The surface that the binder covered on bacterial ATP synthase subunit delta was a largely nonpolar patch of strands and loops, flanked by helices that carried both hydrophobic and charged side chains. The binder was a 75-residue miniprotein with three helices.

Target sequence: MKDGILAQRYAKALFAVALEKKVLEKVRGELYDFVTRLEDNAELSYFLRSPERSRAEKRQLVERVFQDRTSSIFFNFLLLLIEKGRIPLYRAVQQAFGILYDQHHRKVRALAITAMPMDKRELETLQSDLAQAMNRTLEIENRVDPAILGGIVLDINGKILDGSVRRQLERLREVVSSRRN

Starting binder sequence: MSLATKAGIAYILLYLAVSEKGPKMGLSELWREFLKVQRKFIEASIRSPKEARKYYKKLEKIRKKIEKKIAKKRR

Computed backbone of the complex, before any changes:
């Protein structure tokens, strides 16, 4: 139980750095490859997990095997696990990272454009409703643009959902023009 | 929050739900009805707050019908 909490902390730290440096997919692949190698190679697993091997010996092995085939971010993460004696958590770390990865890919950023500011409660309610409708976690910001006249325009990762008064008036003009032609 | 903003939010939420769940039958007529009433709501909003509120209440009823059908099919 406490190992699960600790593994979550390591996974969060790795995930945050990988996301910040825009190498999330690469680091995910490296983590999963590392776990696969330990599961497929009992000698490597026993060596890295053994209390009888010094941290210096483990570091030297990790340097020899992984340094040239992993990013500096993931390599330094392995060194941290060695320094803290946490290599045995590797499977739990992978599982926690996978949860964060799945949540991130369900997370989208949205911009809500309104003619008047939305208060915090209104914005939080909209965020919750959109998250449920899309089966995604959203981060939402509000921007004020009186030119929409009223209603709301929602920009979700570049996809525009236009529920503004401006858009409806434009549609009415198009219908009238079409009838005359 | 103004009625126009609430109506716009309702439009977006229903559009997402109908598009994502894509039920081909049972929702097309209700969605068309929603769009018709939304246009009347916009027209009424220019003329009268009282008429705008009337059409907003109709939008809300149609929204609830659509949401009920989506919830039943979401299995």
């Amino acid at each position: 139980m406490k190992d699960g909490i600790l593994a979550q902390r390591y996974a969060k730290a790795l995930f945050a750095v990988a996301l910040e440096k825009k190498v999330l997919e690469k680091v995910r692949g490296e983590l999963y490859d590392f776990v696969t190698r330990l599961e497929d190679n009992a000698e490597l697993s026993y060596f890295l997990r053994s209390p009888e091997r010094s941290r210096a010996e483990k570091r030297q092995l990790v340097e020899r095997v992984f340094q040239d085939r992993t990013s500096s971010i993931f390599f330094n993460f392995l060194l941290l696990l060695i320094e803290k004696g946490r290599i045995p958590l590797y499977r739990a770390v992978q599982q926690a990272f996978g949860i964060l990865y799945d949540q991130h890919h369900r997370k989208v950023r949205a911009l809500a454009i309104t003619a008047m500011p939305m208060d915090k409660r209104e914005l939080e309610t909209l965020q919750s409703d959109l998250a449920q409708a899309m089966n995604r976690t959203l981060e939402i910001e509000n921007r004020v643009d009186p030119a929409i006249l009223g209603g709301i325009v929602l920009d979700i990762n570049g996809k525009i959902l236009d529920g503004s008064v401006r858009r409806q008036l434009e549609r009415l003009r198009e219908v009238v023009s079409s009838r005359r032609n | 929050m103004s009625l126009a903003t609430k109506a716009g939010i309702a439009y977006i939420l229903l559009y997402l739900a109908v598009s994502e769940k894509g039920p081909k039958m049972g929702l097309s007529e209700l969605w068309r009805e929603f769009l018709k009433v939304q246009r009347k709501f916009i027209e009424a909003s220019i003329r009268s707050p009282k008429e705008a509120r009337k059409y907003y209440k109709k939008l809300e009823k149609i929204r609830k019908k659509i949401e009920k059908k989506i919830a039943k099919k979401r299995r």

In the starting model, binder helix 1 laid I9, Y11, I12, L13, Y15 and L16 across the target's strands and the helix bearing L126 and L130. Binder helix 2 met target Q168 and L172. Throughout, residues numbered above 100 belong to the target, and the rest to the binder. Every structure here, like every gain, loss or tie, was computed rather than measured. Each candidate was made from the running best, initially the starting design.

## Candidate 1

For T5S/Y15W/L16N, predicted binding was greatly weakened relative to the running best. Binder Y15 and L16 had both rested on target L161, while T5 only grazed the surface. The candidate had no reliable bound arrangement. A polar asparagine beside a leucine was a plausible liability, as was the bulkier tryptophan, but their effects could not be separated.

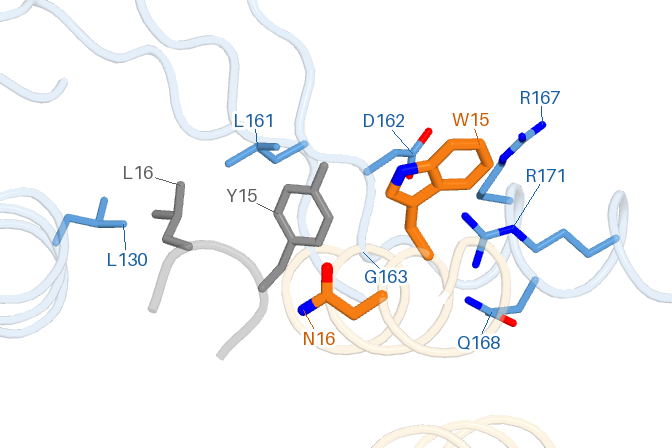
Y15W and L16N are laid onto the earlier design's pose near target L130, L161 and Q168, with old side chains gray, new ones orange and target residues blue. The close-ups each come from a single predicted structure, whose polar contacts are dashed; the description keeps to bonds found in a majority of the models.

## Candidate 2

The T5M/L16I/V42 combination, with the last position reached through I42V, was predicted to be a better binder than the running best. On helix 1, the longer M5 reached target T114 and M118, and I16 added A133 and M134 to its contact with L161. On helix 2, V42 stayed against Q168. The unedited A4 also settled onto target G150. Broader nonpolar packing probably explained the gain, though no edit was isolated. All three were carried forward.

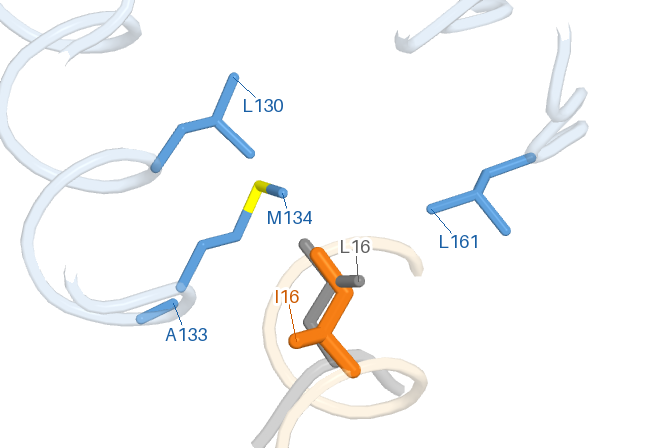
L16I is shown with target L130, A133, M134 and L161.

## Candidate 3

With A4G/Y15V/I16M/Q38Y, the binder was expected to grip the target less well, and it could not be placed with confidence. Glycine removed the methyl group that had touched target G150 and may have loosened helix 1. The edits at 15 and 16 reshaped the side chains covering target L161, and Y38 added bulk near Q168. None was kept.

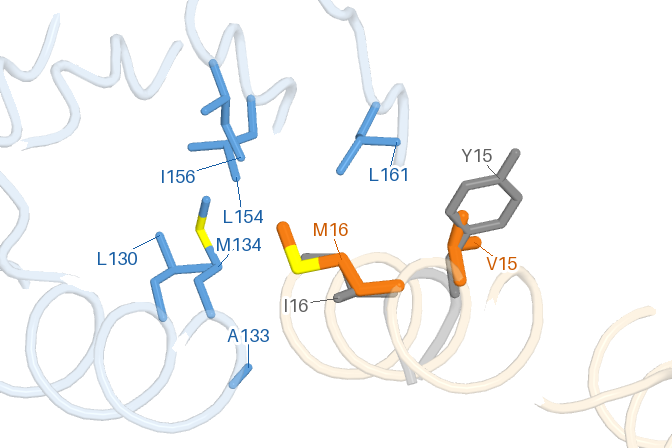
I16M and Y15V are shown with target A133, M134 and L161.

## Candidate 4

For L3N/A4T, predicted binding was essentially unchanged relative to the running best. Near the start of helix 1, position 3 made no lasting target contact as either leucine or asparagine. T4 leaned on target V165 where A4 had leaned on G150, apparently an even exchange. The edits were not adopted.

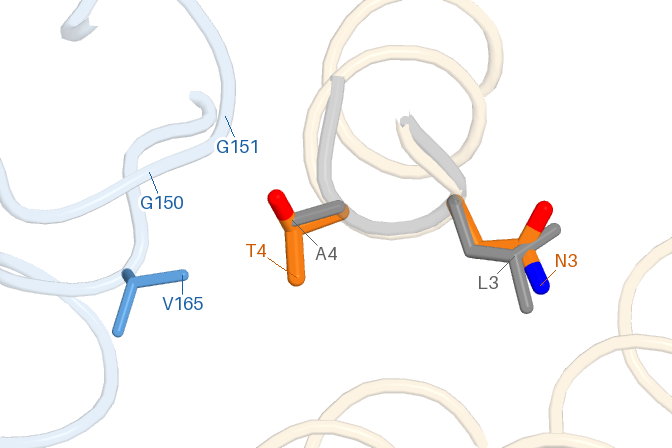
A4T and L3N are shown with target G150, G151 and V165.

## Candidate 5

The G8V/Y15W variant was predicted to be a far worse binder than the running best, and no dependable complex emerged. G8 of helix 1 had brushed target I152 and G163, so a branched valine may have pushed the helix off the strands. However, Y15W, next to target L161, had also featured in the large loss of candidate 1 and could have been responsible.

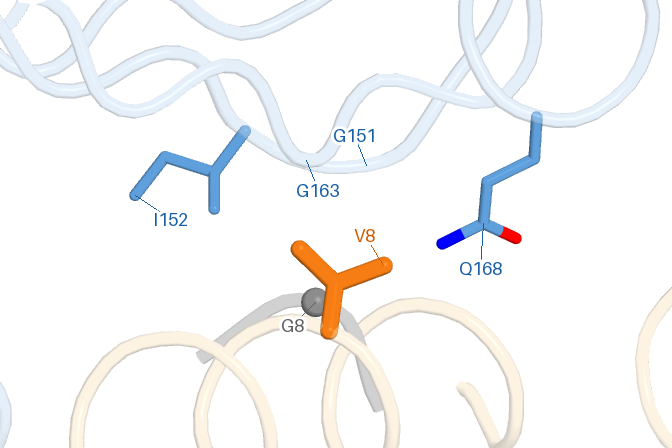
G8V is shown with target G151, I152, G163 and Q168.

## Candidate 6

With Y11I/I16V/Q38M, the modelled grip on the target was far worse, and the binder's position became uncertain. The ring of Y11 had lain over target D162 and G163, where the glycine left room for a flat side chain. Isoleucine probably covered that stretch poorly, while V16 offered less reach toward A133, M134 and L161. Q38, on helix 2, had had little contact to lose.

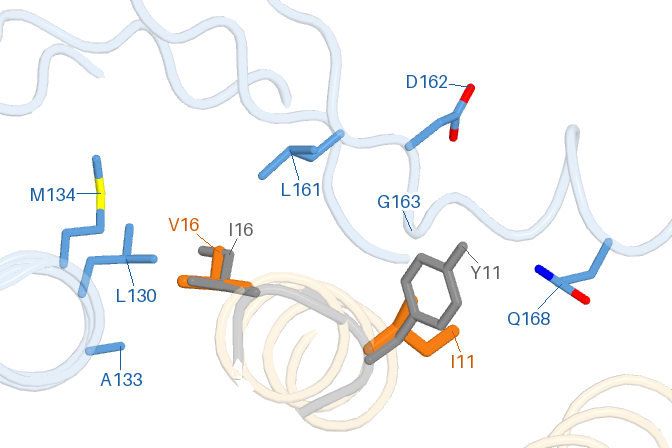
I16V and Y11I are shown with target M134, L161, D162 and G163.

## Candidate 7

For I9V/I12V/Q38E/E43N, computed binding fell sharply relative to the running best, with no trustworthy placement. Between them, I9 and I12 had covered target L126, I152, L154 and L161, the hydrophobic center of the site. Trimming a carbon from each may have left gaps there. The helix 2 edits, near target Q168 and L172, could also have contributed.

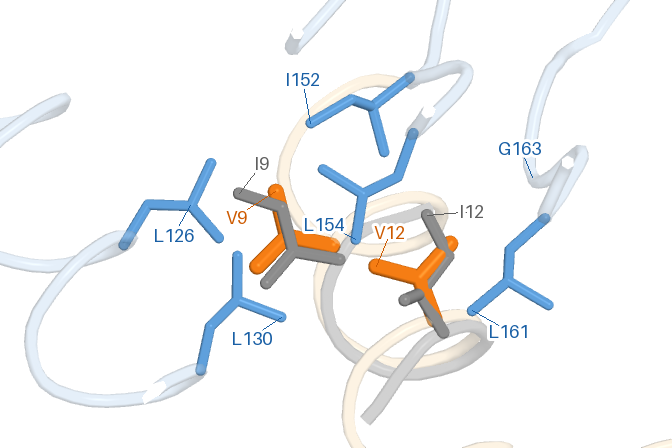
I12V and I9V are shown with target L126, I152, L154 and L161.

## Candidate 8

The I12K/I16V/R39L variant was modelled as a much poorer binder than the running best, and its binding geometry was unresolved. I12 had nestled among target I152, L154 and L161, none of whose side chains could compensate for burying a charge. Lysine was therefore the likeliest cause, although position 16 was also shortened. R39 had made no stable target contact.

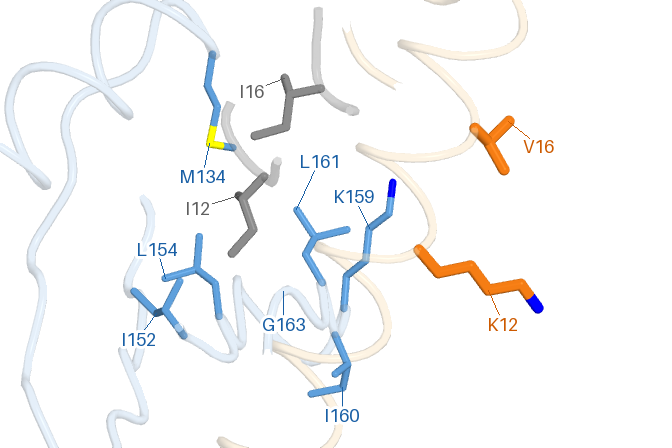
I12K and I16V are laid onto the earlier design's pose near target M134, I152, L154 and L161.

## Candidate 9

With A4T/A17H/R75Q, the binder was predicted to grip the target better. T4 touched both G150 and V165 and formed a hydrogen bond to the backbone of target G151. Farther along helix 1, H17 reached A133, which alanine had not, and the unedited Q38 gained a hydrogen bond to Q168. Terminal residue 75 stayed off the interface.

A4T had brought no gain alongside L3N, when the G151 bond was absent, so threonine alone could not be credited. This candidate became the running best.

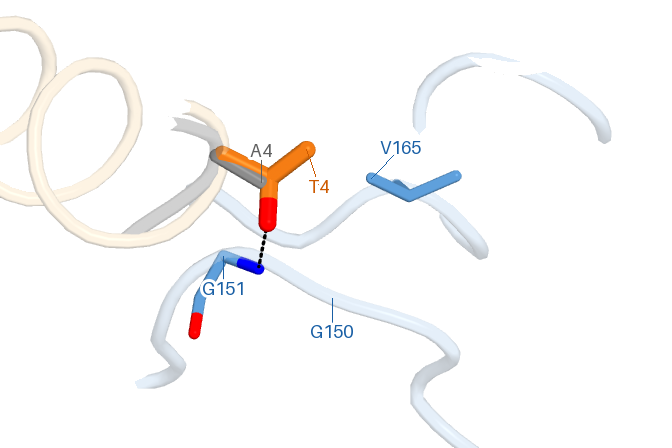
A4T is shown with target G150, G151 and V165.

## Candidate 10

For L13H/I16F/V42Q, predicted binding was much weaker than that of the running best, and no convincing complex was found. L13 had lain against target D129 and L130, and V42 against Q168 and L169. Making both more polar probably cost hydrophobic packing, while the rigid ring of F16 may have crowded target M134 and L161.

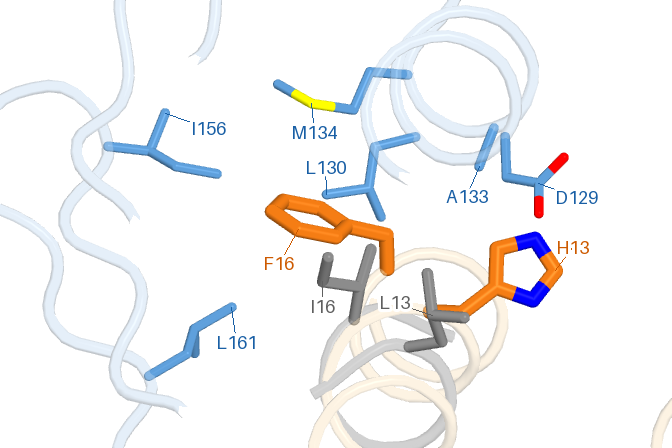
I16F and L13H are shown with target D129, L130, M134 and L161.

## Candidate 11

The M1Q/I12N/Y15Q/I16L variant was expected to be a far worse binder than the running best and lacked a well-defined position on the target. I12 and Y15 had both covered target L161, and amides in their place probably shed water without finding hydrogen-bond partners. The effects of changing M1, beside target E122, and of restoring leucine at 16 remained unknown.

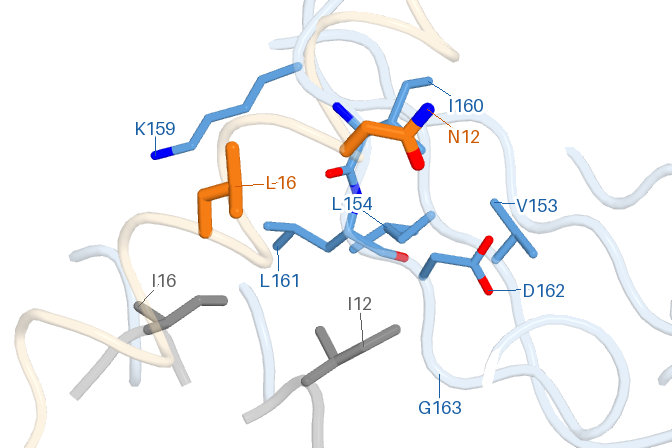
I12N and I16L are laid onto the earlier design's pose near target L154, L161 and G163.

## Candidate 12

With T4R/L13F/I46R, the computed grip was much poorer, leaving no reliable new contacts to inspect. Arginine replaced both the compact T4 at the target's G150–G151 loop and the nonpolar I46 of helix 2, which had touched L169. A long, charged side chain plausibly suited neither place, and F13 may have been too bulky against D129 and L130.

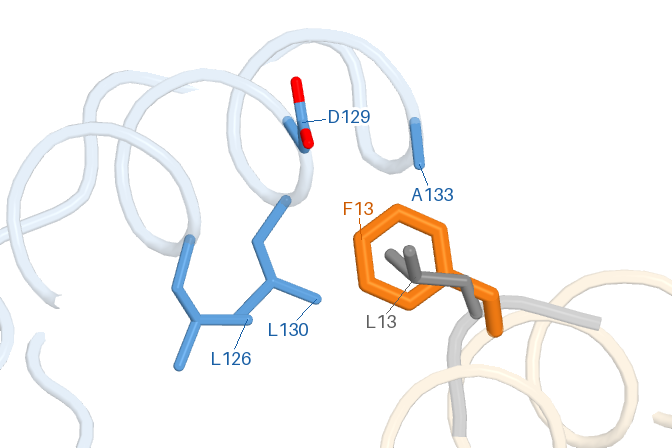
L13F is shown with target L126, D129, L130 and A133.

## Candidate 13

For L13I/R32K/Q38F/I46L, predicted binding improved relative to the running best. I13 kept target D129 and L130 and added A133. On helix 2, F38 gave up the hydrogen bond to Q168 but still lay against it, suggesting that the bond was dispensable. L46 retained L169, and position 32 remained out of contact. The gain could not be assigned to one edit, and all four were carried forward.

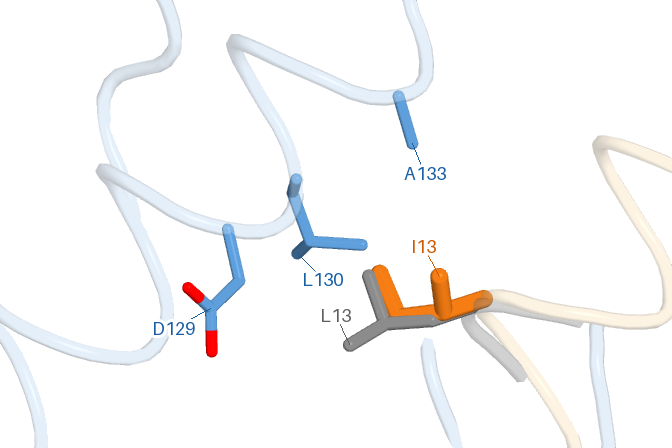
L13I is shown with target D129, L130 and A133.

## Candidate 14

The I13A/Y15P/I16M variant was predicted to bind far worse than the running best, with no credible bound arrangement. Proline lacks the backbone hydrogen that a helix needs, so it probably distorted helix 1 beside target L161. Alanine also removed most of the side chain facing D129, L130 and A133, and methionine replaced the branched I16 with a more flexible chain.

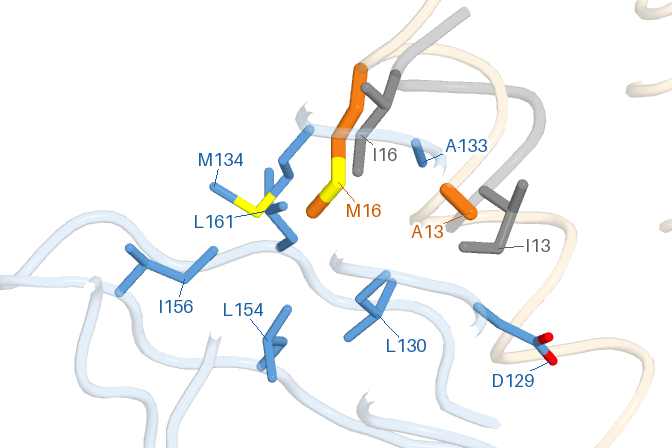
I16M and I13A are shown with target D129, L130, A133, M134 and L161.

## Candidate 15

With L35E/E43L, the binder was expected to hold the target more tightly. L35 had made no steady contact, whereas E35 formed a salt bridge with target R171. E43 had only skimmed L172, whereas L43 packed against it. Both helix 2 positions thus appeared better matched to their neighbors, although neither was tested alone. Despite I13 losing touch with L130 and A133, this became the running best.

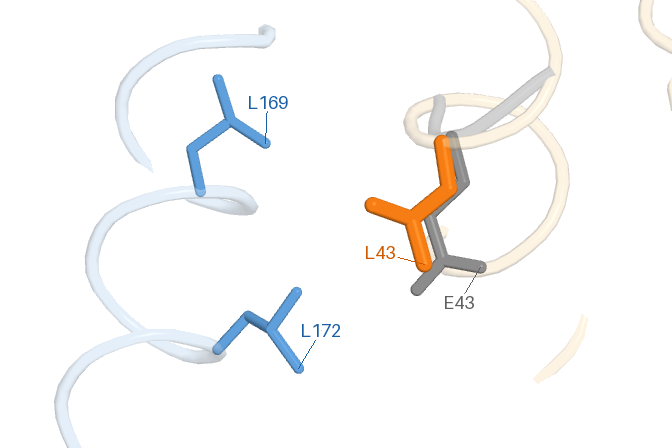
E43L is shown with target L169 and L172.

## Candidate 16

For M5D/R39Y, modelled binding weakened relative to the running best. D5 formed a hydrogen bond to the target's G151 backbone but abandoned methionine's packing on T114 and M118. T4 lost its own bond to G151 and its contact with G150, and V42 slipped from L169. Y39 removed a positive charge near target R171 and lay against Q168 and R171, which looked favorable, so the disruption around position 5 was the likelier cause.

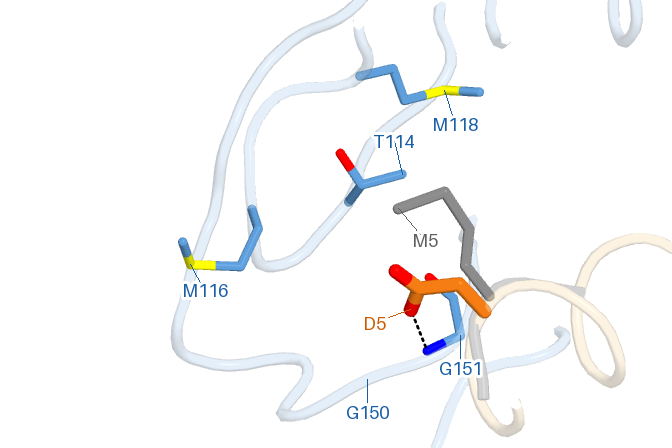
M5D is shown with target T114, M118, G150 and G151.

## Candidate 17

The A10I/I13L variant was predicted to be about as good a binder as the running best. Position 10 did not engage the target before or after. L13 kept D129 and recovered L130 without evident benefit, suggesting that either leucine or isoleucine served at this position. The running best was retained.

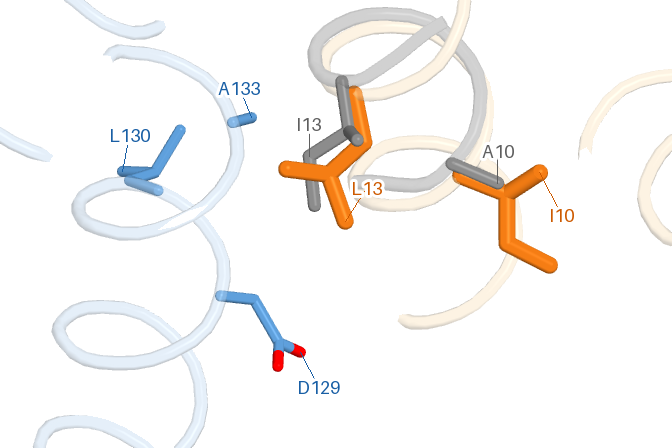
I13L and A10I are shown with target D129, L130 and A133.

## Candidate 18

With K21F/Y55W/R63Y, the predicted grip stayed about the same. Position 21 on helix 1 and positions 55 and 63 on helix 3 had no persistent target contact, and the new aromatic rings found none. V42 lost its contact with target L169 at little apparent cost. These edits were not kept.

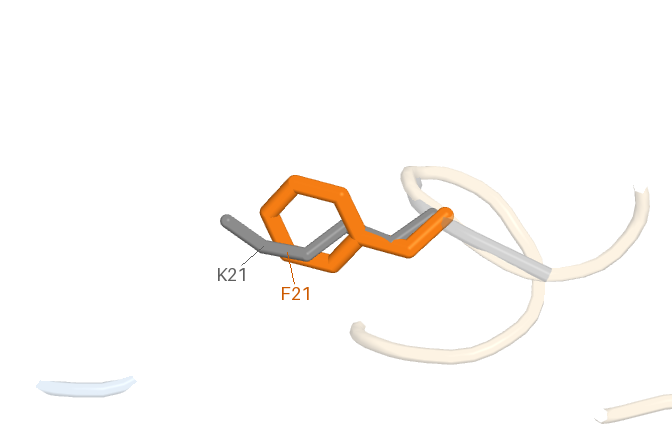
K21F is shown, with no target residue close enough to be drawn.

## What the predictions favored

The best design overall was candidate 15, predicted to bind far better than the start and modelled with a confident interface. It carried A4T/T5M/L13I/L16I/A17H/R32K/L35E/Q38F/I42V/E43L/I46L/R75Q.

Final binder sequence: MSLTMKAGIAYIILYIHVSEKGPKMGLSELWKEFEKVFRKFVLASLRSPKEARKYYKKLEKIRKKIEKKIAKKRQ

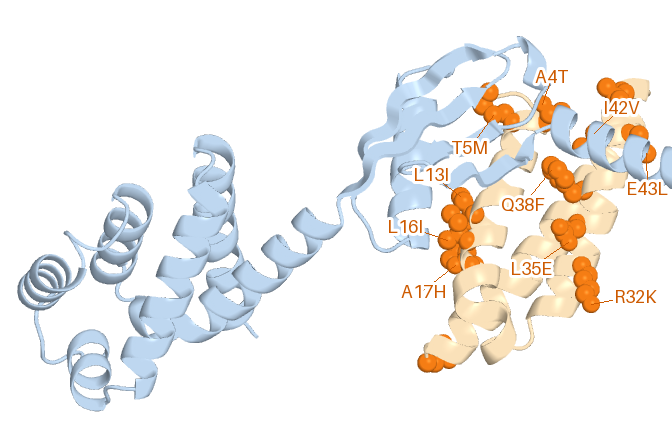
The final complex is shown with the target pale blue, the binder pale orange and the side chains that differ from the start as orange spheres.

The predictions favored a hydrophobic helix 1 fitted closely over target I152, L154 and L161, with isoleucines at binder positions 9, 12 and 16, tyrosines at 11 and 15, and leucine or isoleucine at 13. At one end, the small T4 bonded to the target backbone and the long, nonpolar M5 reached T114 and M118. At the other, H17 met A133. On helix 2, they favored nonpolar F38, V42, L43 and L46 along target Q168, L169 and L172, with an acidic residue at 35 facing R171.

Because edits came in groups, these preferences were inferences, as were the liabilities. Enlarging side chains away from the interface brought no predicted gain. The changes to avoid were those that accompanied predicted losses: charge at binder positions 4, 5 or 46, polar or smaller side chains in the hydrophobic center, extra bulk at 8, 13, 15 or 16, and proline within helix 1.